A tryptophan, set in a helix among other aromatic side chains, was the landmark of this site on subunit B of the aspartyl/glutamyl-tRNA(Asn/Gln) amidotransferase from an unclassified Mycoplasmatales bacterium. The binder was a helical miniprotein of 77 residues. All structures and outcomes here were computed rather than measured, with the effect of each mutation inferred from a prediction of the complex.

Target sequence: MIKKENNLLFSAQEYENWATFFLNYLNPYFSDENFSLFQKRWKSYWKLFQLWKEKKLETDEIKNTVEQLITTKKSLAYLIKKYQKKEITDNSLIFSELEKLWDADLVKKYSLKPQKIQNFLLGQIKKQFPDLDMRKINEIISEFINKQQKS

Starting binder: PSEEEREKLRQEIKDEFDRLYEKFKKDPNVTKEQTAEAVANLYEKFKKNYDDEDDIEDVLVIVLFFSGLLYKKLFGR

Predicted structure:
């Protein structure tokens, strides 16, 4: 049973949501002459609509993605990766932030009170990445410190 | 389906959306819910003429884009 794409028994709110997305992002480019171009890539526009509804993309990211969907053959996945500023893996960003914090003063304090410094680093990372699991952050901090002590 | 068949289907559905617009623009009390019901009925009208998933998908896509335009004309500023 195909429930979403082939059945328009969605609520009035779903039609209103689609109309809002269409008017804001697709309508500037849409015409009778290029209808077939939109139709050929409809799954991409539909997926982009879902991401917009879920608030996973910013306005500029959506606008840039739509423009490229219209003018190129690039995939939606490629375009989202290119324009989404939050695509970088959390581990890579966390290591970068830890490297900024891990100076000579902090090294000295860590040798004296290791758990206090671990908790300090956890707080700093959680502040920048509030949605990350604290257990995961602690694992990454421990891995980082281990690597620093072995060099 | 051929490009000619897709164009014919698109024009048939467009004509029905034009008819809905002319009907609803005369009614100052038309609601978004009534419009959604009319769009759903239009989709079902065309969907039942086809058995193939690709043809039904074409109906769905055409209805989606024209429904966006209908809402713009009726409820946009």
């Amino acid at each position: 049973m195909i429930k979403k794409e082939n059945n328009l028994l969605f609520s009035a709110q779903e039609y209103e949501n689609w109309a809002t997305f269409f008017l804001n992002y697709l309508n500037p480019y849409f015409s009778d002459e290029n209808f077939s171009l939109f139709q050929k890539r409809w799954k991409s526009y539909w997926k982009l609509f879902q991401l917009w509804k879920e608030k996973k993309l910013e306005t500029d990211e959506i606008k840039n993605t739509v423009e490229q969907l219209i003018t190129t053959k690039k995939s939606l996945a490629y375009l989202i990766k290119k324009y989404q500023k939050k695509e970088i893996t959390d581990n890579s960003l966390i290591f970068s932030e830890l490297e900024k914090l891990w100076d000579a003063d902090l090294v000295k304090k860590y040798s004296l009170k290791p758990q206090k410094i671990q908790n300090f680093l956890l707080g700093q990372i959680k502040k920048q990445f509030p949605d990350l699991d604290m257990r995961k952050i602690n694992e990454i901090i421990s891995e980082f410190i281990n690597k620093q002590q072995k060099s | 389906p051929s490009e000619e068949e897709r164009e014919k289907l698109r024009q048939e559905i467009k004509d029905e959306f034009d008819r809905l617009y002319e009907k609803f623009k005369k009614d100052p009390n038309v609601t978004k819910e009534q419009t959604a019901e009319a769009v759903a009925n239009l989709y079902e009208k065309f969907k039942k003429n086809y058995d193939d998933e690709d043809d039904i998908e074409d109906v769905l896509v055409i209805v989606l884009f024209f429904s966006g335009l209908l809402y713009k004309k009726l409820f946009g500023r």

That tryptophan was the target's W42, and its aromatic company included W18, F22, F30, F35, F38 and W46. The binder laid helix 3 across this surface and helix 2 near the target's A12, Y15 and E16. Each trial applied a few binder mutations to the baseline, the best design up to that point.

## Trial 1: E33->A/L60->F

E33, in helix 2, rested on the target's A12, and L60, in helix 3, on its E5. The pair was predicted to be helpful and became part of the baseline. A33 only grazed the target, whereas F60 reached its I2, F10, W42 and W46. An aromatic ring among these nonpolar groups probably outweighed the loss of binder D58's hydrogen bond to target Q39, though neither mutation was tested alone.

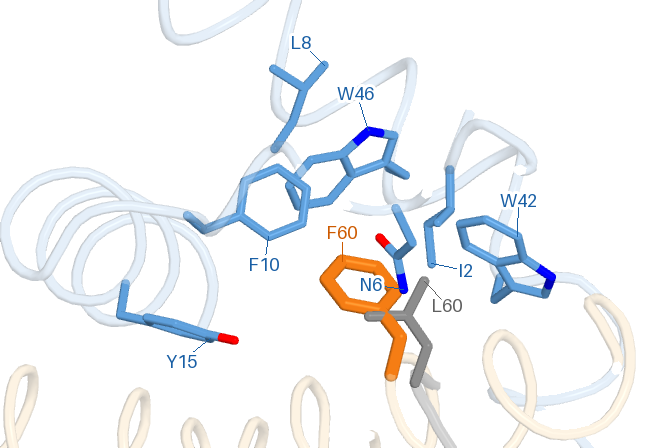
L60->F near target F10, W42 and W46, with the old side chain in gray, the new one in orange and target residues in blue. The close-ups each come from a single predicted structure, whose polar contacts are dashed; only those that persist from model to model count as bonds in the text.

## Trial 2: K32->F/F65->R

K32 lay against the target's E16 from helix 2, while F65, in helix 3, nestled among its W18, F22, F30, F35, F38, W42 and Y45. The prediction was that the pair would be very harmful, so the baseline stood. F32 added a contact with target L23, but R65 held on to F35 alone. Putting a charge into an oily pocket, and losing most of the packing there, was the likely cause.

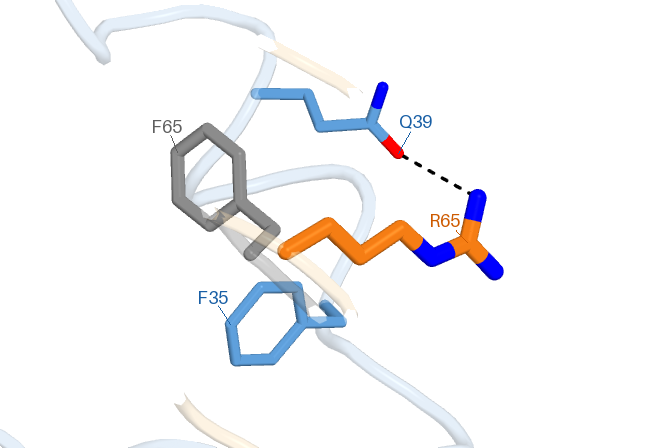
F65->R beside target F35 and Q39, with the old binder laid onto the new pose.

## Trial 3: A40->G/E57->I/F65->N

A40, in helix 2, touched the target's Y15. In helix 3, E57 hydrogen-bonded to target W42, and F65 occupied the aromatic pocket. Together these mutations were predicted to be very harmful and were discarded. G40 hardly reached Y15, I57 met W42 without a hydrogen bond, and N65 touched only F35 and F38. A small polar amide seemed a poor filling for the pocket, although the other losses may have contributed.

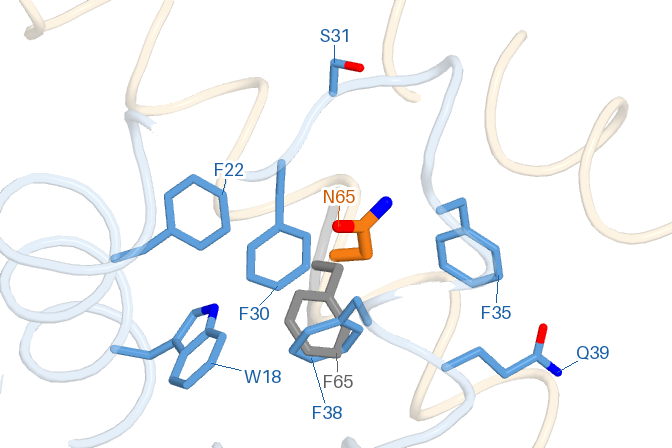
F65->N amid target W18, F22, F30, F35 and F38.

## Trial 4: E53->L/F66->M/L69->M

All three sat in helix 3, where E53 had no lasting partner, F66 leaned on the target's F35 and L69 on its F30. The set was predicted to be harmless, but with no gain it was not kept. Each methionine retained its predecessor's partner, and L53 met target K4. A flexible nonpolar side chain apparently served well enough at the pocket's rim.

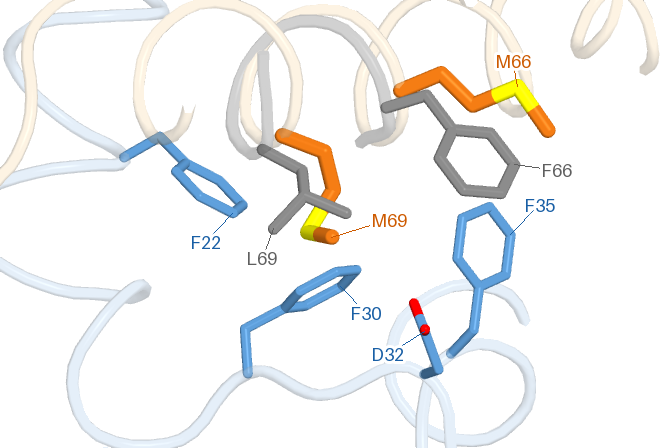
L69->M and F66->M near target F22, F30 and F35.

## Trial 5: K14->E/Y43->E/F65->L

K14, in helix 1, brushed the target's D32, and Y43, in helix 2, brushed its N6 and Y15. F65 filled the aromatic pocket. In the prediction the trio was harmless, and the baseline stayed. E14 had no steady contact, E43 hydrogen-bonded to target Y15, and L65 lay against F30, F35, F38 and Q39. Set beside arginine and asparagine, leucine suggested that being hydrophobic mattered more here than being aromatic, though the new hydrogen bond could have masked a cost.

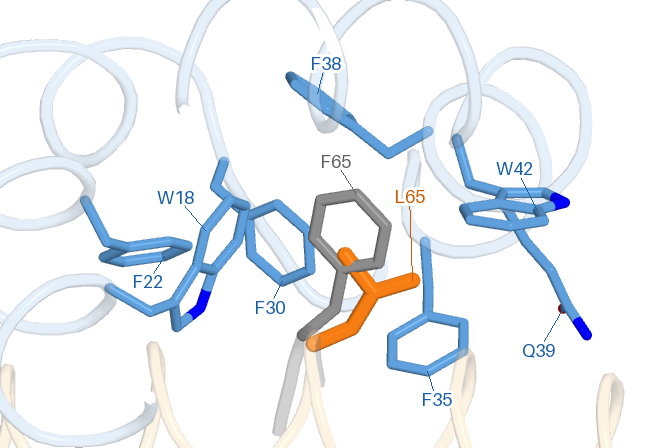
F65->L surrounded by target F30, F35, F38, Q39 and W42.

## Trial 6: Y43->L/K47->D

Within helix 2, Y43 made only glancing contact with the target's N6 and Y15, and K47 hydrogen-bonded to the backbone of N6. This pair was predicted to be very harmful and was dropped. L43 found target F10, but D47 had no lasting partner. Aspartate cannot donate a hydrogen bond as lysine does, and its charge may have been unwelcome near target E5, but the leucine could not be ruled out as a cause.

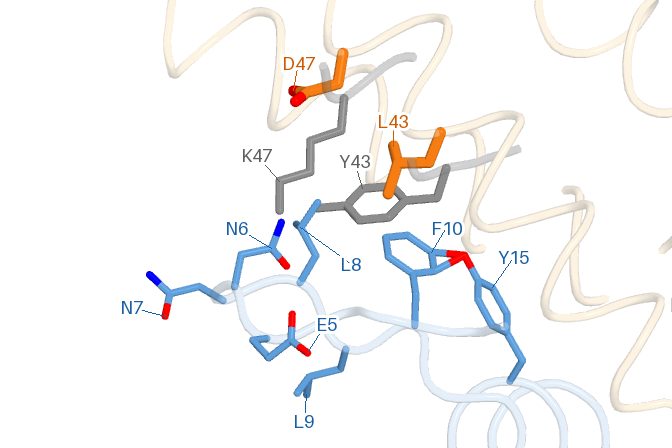
Y43->L and K47->D beside the target stretch from E5 to F10, and Y15.

## Trial 7: F66->M/Y71->E

From helix 3, F66 touched the target's F35 and Y71 its A19. The two mutations were predicted to be harmless and left the baseline as it was. M66 again kept F35, while E71 kept A19 and formed a hydrogen bond with target Y15. Neither position appeared to need a ring, and the added bond brought no evident gain.

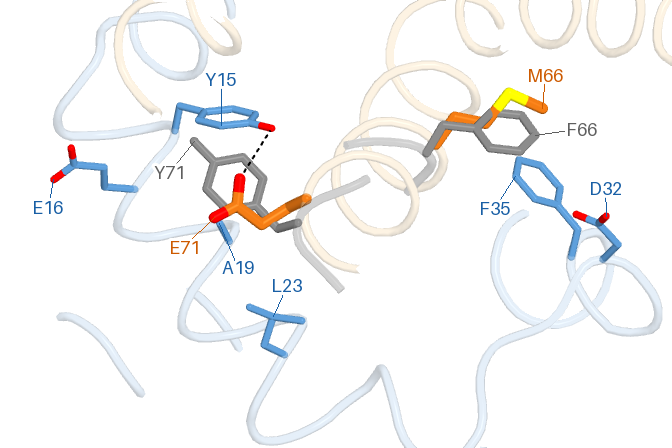
Y71->E and F66->M with target Y15, A19 and F35.

## Trial 8: E44->Y/L64->V

E44, in helix 2, had no steady contact. L64, in helix 3, sat against the target's W18 and W46, with a backbone hydrogen bond to W18. Predicted to be harmful, the pair was set aside. Y44 found no partner, and V64 kept leucine's contacts while adding target F10, so the contacts did not explain the result. Valine's shorter, branched shape and lower preference for helices may have played a part.

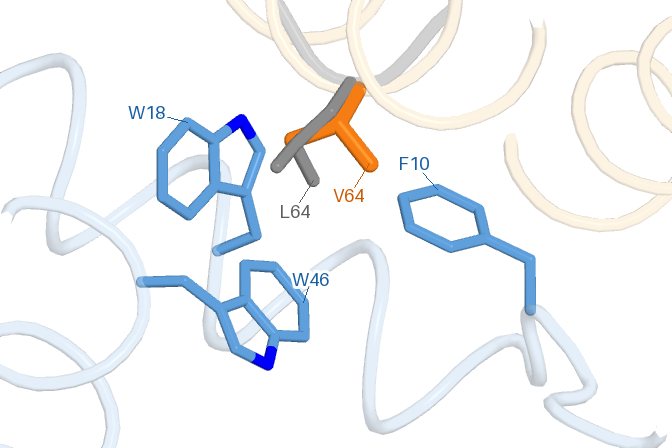
L64->V next to target F10, W18 and W46.

## Trial 9: K47->H/V61->Y/K72->Q

K47 bonded to the backbone of the target's N6. In helix 3, V61 rested on target Q39 and W42, and K72 touched L23 and hydrogen-bonded to N27. The combination was predicted to be harmful and went no further. H47 lost its partner, and Q72 kept the N27 bond but let go of L23. Y61 gained a hydrogen bond to Q39, while binder E57 exchanged its W42 bond for a salt bridge with target K43. The lost contacts or tyrosine's bulk could each have been responsible.

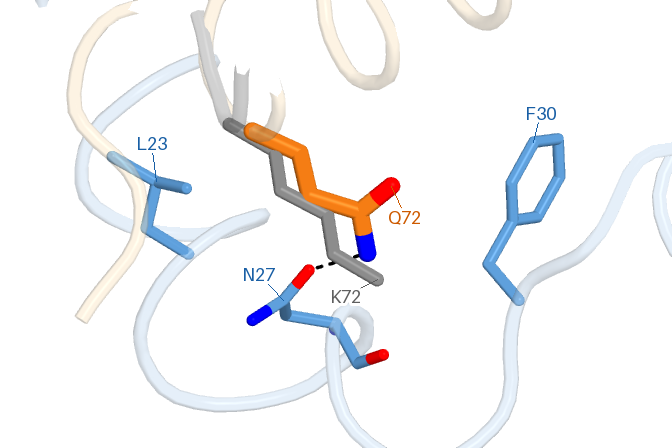
K72->Q near target L23, N27 and F30.

## Trial 10: E37->M/E53->H

E37, in helix 2, just reached the target's A12, and E53 had no regular partner. These mutations were predicted to be harmless, and the baseline was retained. M37 made no steady contact and H53 merely skimmed target N6. Both positions were probably too peripheral to matter much.

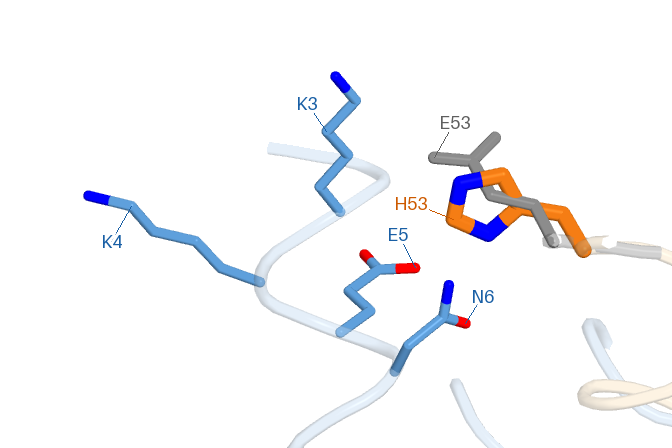
E53->H alongside target K3, K4, E5 and N6.

## Trial 11: K32->P/V39->A/Y43->F

Along helix 2, K32 met the target's E16, V39 met its Y15, and Y43 lightly touched N6 and Y15. The set was predicted to be harmless, though it was not adopted. P32 still touched E16, A39 lost Y15, and F43 settled against target F10. A gain may have offset a loss, and proline was perhaps tolerated because it lay near the start of the helix.

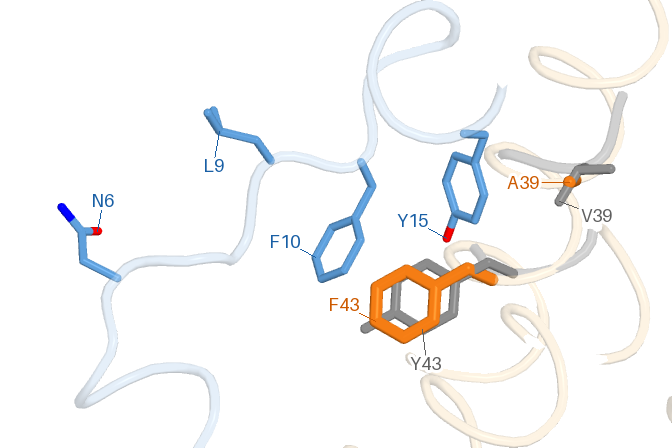
Y43->F and V39->A near target N6, L9, F10 and Y15.

## Trial 12: T35->V/V61->G/Y71->N

T35, in helix 2, had no lasting contact, V61 lay on the target's Q39 and W42, and Y71 lay on its A19. The trio was predicted to be helpful, and all three mutations entered the baseline. V35 still had no partner, G61 scarcely touched the target, and N71 kept A19. Binder L64 now reached target W42, and E57 traded its W42 hydrogen bond for a salt bridge with target K43. Removing bulk at 61 may have let helix 3 sit more comfortably. The salt bridge alone was a weak explanation, since it had also appeared in trial 9.

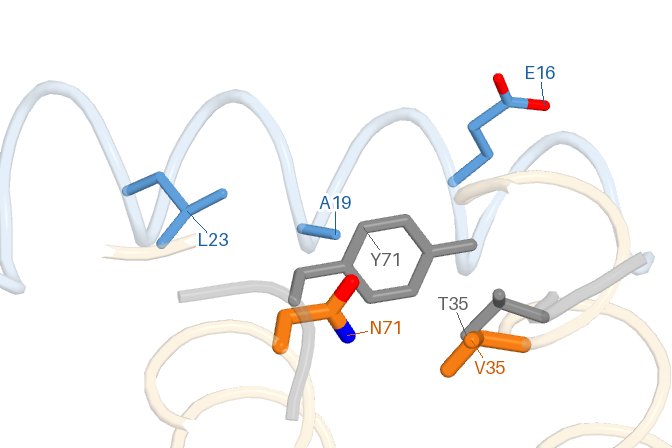
Y71->N and T35->V with target E16, A19 and L23.

## Trial 13: A40->K/K47->A/D54->S

A40 touched the target's A12 and Y15. K47 no longer had a steady partner in this baseline, nor did D54 in helix 3. The prediction marked the set as helpful, and it was carried forward. K40 stretched across target S11, A12 and Y15, A47 grazed N6, and S54 remained free. Binder Y43 gained a hydrogen bond to target N6, and E44 met L9. Lysine's long carbon stem plausibly improved the packing of helix 2, while shortening the now idle K47 may have cost little, but no mutation could be credited separately.

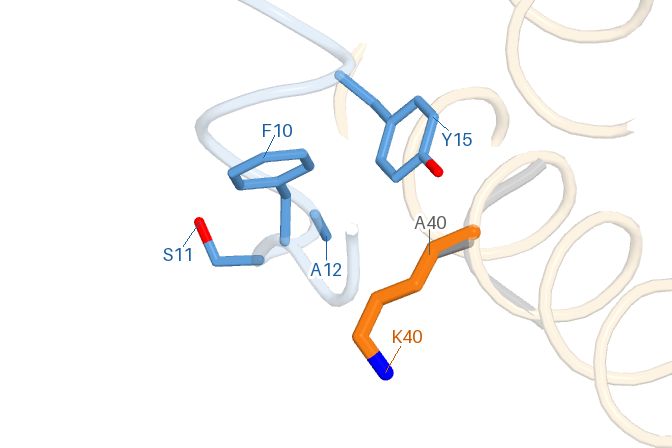
A40->K beside target F10, S11, A12 and Y15.

## Trial 14: E57->D/G61->Y/F65->E

In helix 3, E57 lay on the target's W42 and paired with its K43, G61 skimmed Q39 and W42, and F65 filled the pocket. These mutations were predicted to be very harmful and were not kept. The shorter D57 lost both partners, and Y61 pressed on target W42, K43 and W46. E65 hydrogen-bonded to W42 but otherwise retained only F35. A polar group in the pocket was again the likeliest problem, possibly compounded by the broken salt bridge and crowding at 61.

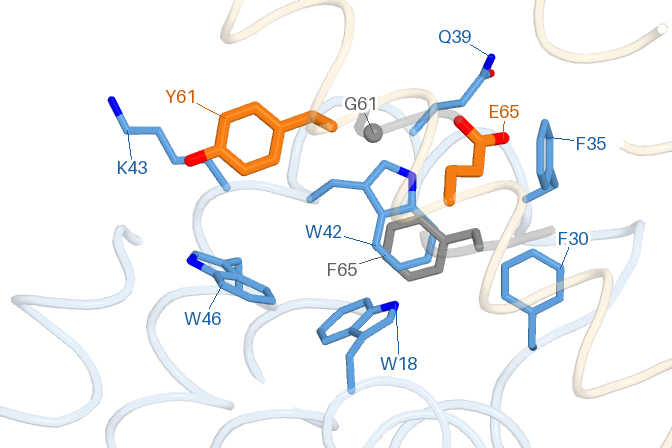
F65->E and G61->Y among target F35, Q39, W42, K43 and W46.

## Trial 15: A36->M/L64->M/K72->I

A36, in helix 2, fitted against the target's A12, Y15 and E16. L64 lay on its W18 and W46, and K72 hydrogen-bonded to N27. The trio was predicted to be harmful, leaving the baseline in place. The binder shifted, with M36 reaching target F10 and S11 and binder K40 losing S11 and A12. M64 kept leucine's contacts, while I72 touched target F22, L23 and N27 without a hydrogen bond. A larger residue at 36 may have displaced helix 2, though the other two mutations were also suspects.

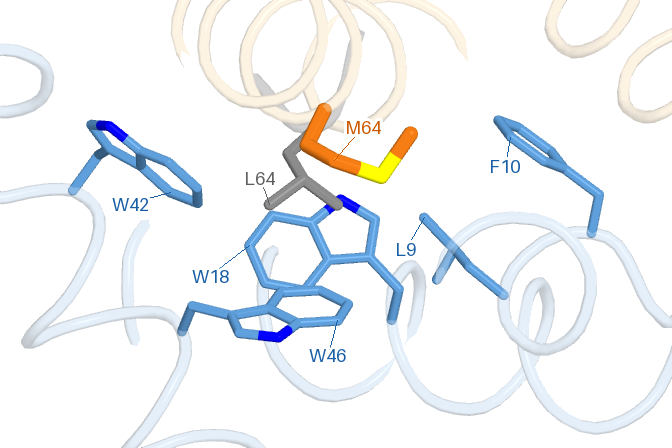
L64->M near target F10, W18, W42 and W46.

## Trial 16: L64->M/G68->F

L64 rested on the target's W18 and W46, and G68, a helical turn further on, lay just within reach of W18, F22 and L23. The pair was predicted to be very harmful and was discarded. M64 added target W42, and F68 met A19, F22, L23 and N27. However, the binder moved, and its A36 and E37 came away from target A12. The ring probably wedged into a spot with little room, although M64 had also accompanied the shift in trial 15.

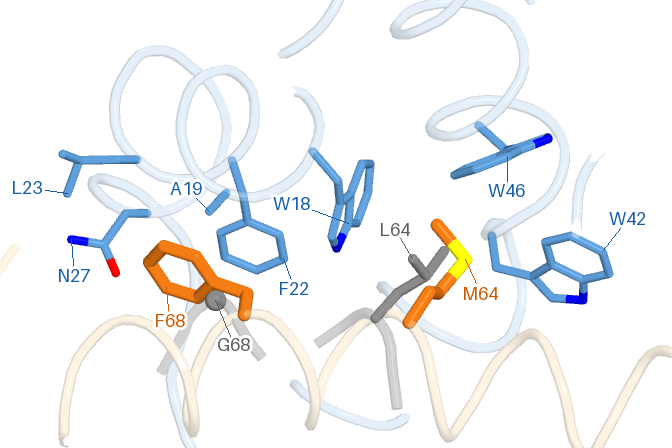
L64->M and G68->F with target W18, A19, F22, L23, N27 and W46.

The best design came from trial 13 and carried E33->A/T35->V/A40->K/K47->A/D54->S/L60->F/V61->G/Y71->N. It was predicted to be a large improvement on the start, with a confidently modelled interface.

Final binder: PSEEEREKLRQEIKDEFDRLYEKFKKDPNVTKAQVAEAVKNLYEKFAKNYDDESDIEDVFGIVLFFSGLLNKKLFGR

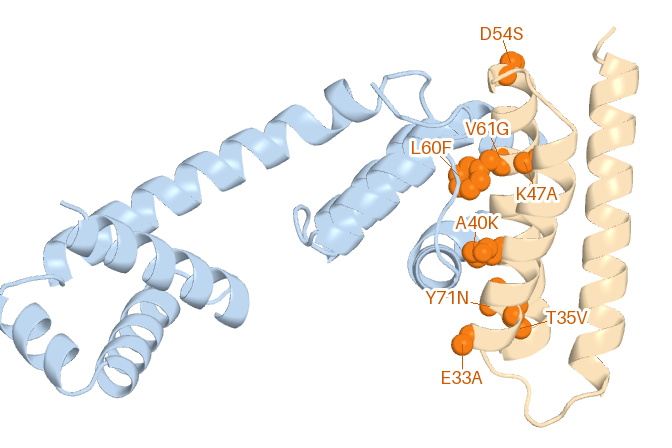
The whole final complex, with the target in pale blue, the binder in pale orange and side chains that differ from the start as orange spheres.

The predictions favored a hydrophobic core on the binder's helix 3, with F65 in the target's aromatic pocket, F60 against its F10, W42 and W46, and L64 on its W18 and W46. Leucine was tolerated at 65, as was methionine at 66 and 69. Small residues at 36, 61 and 68 appeared to let the helices sit close, and a long lysine at 40 seemed to suit the target's S11, A12 and Y15. Around the edge, the favored design paired binder E57 with target K43, binder Y43 with target N6, and binder K72 with target N27.

Because mutations always came in groups, the warnings are inferences too. The predictions argued most strongly against a charged or polar residue at 65. They also disfavored designs with bulk at 36, 61 or 68, valine or methionine at 64, a replacement for K72, or leucine at 43 combined with aspartate at 47.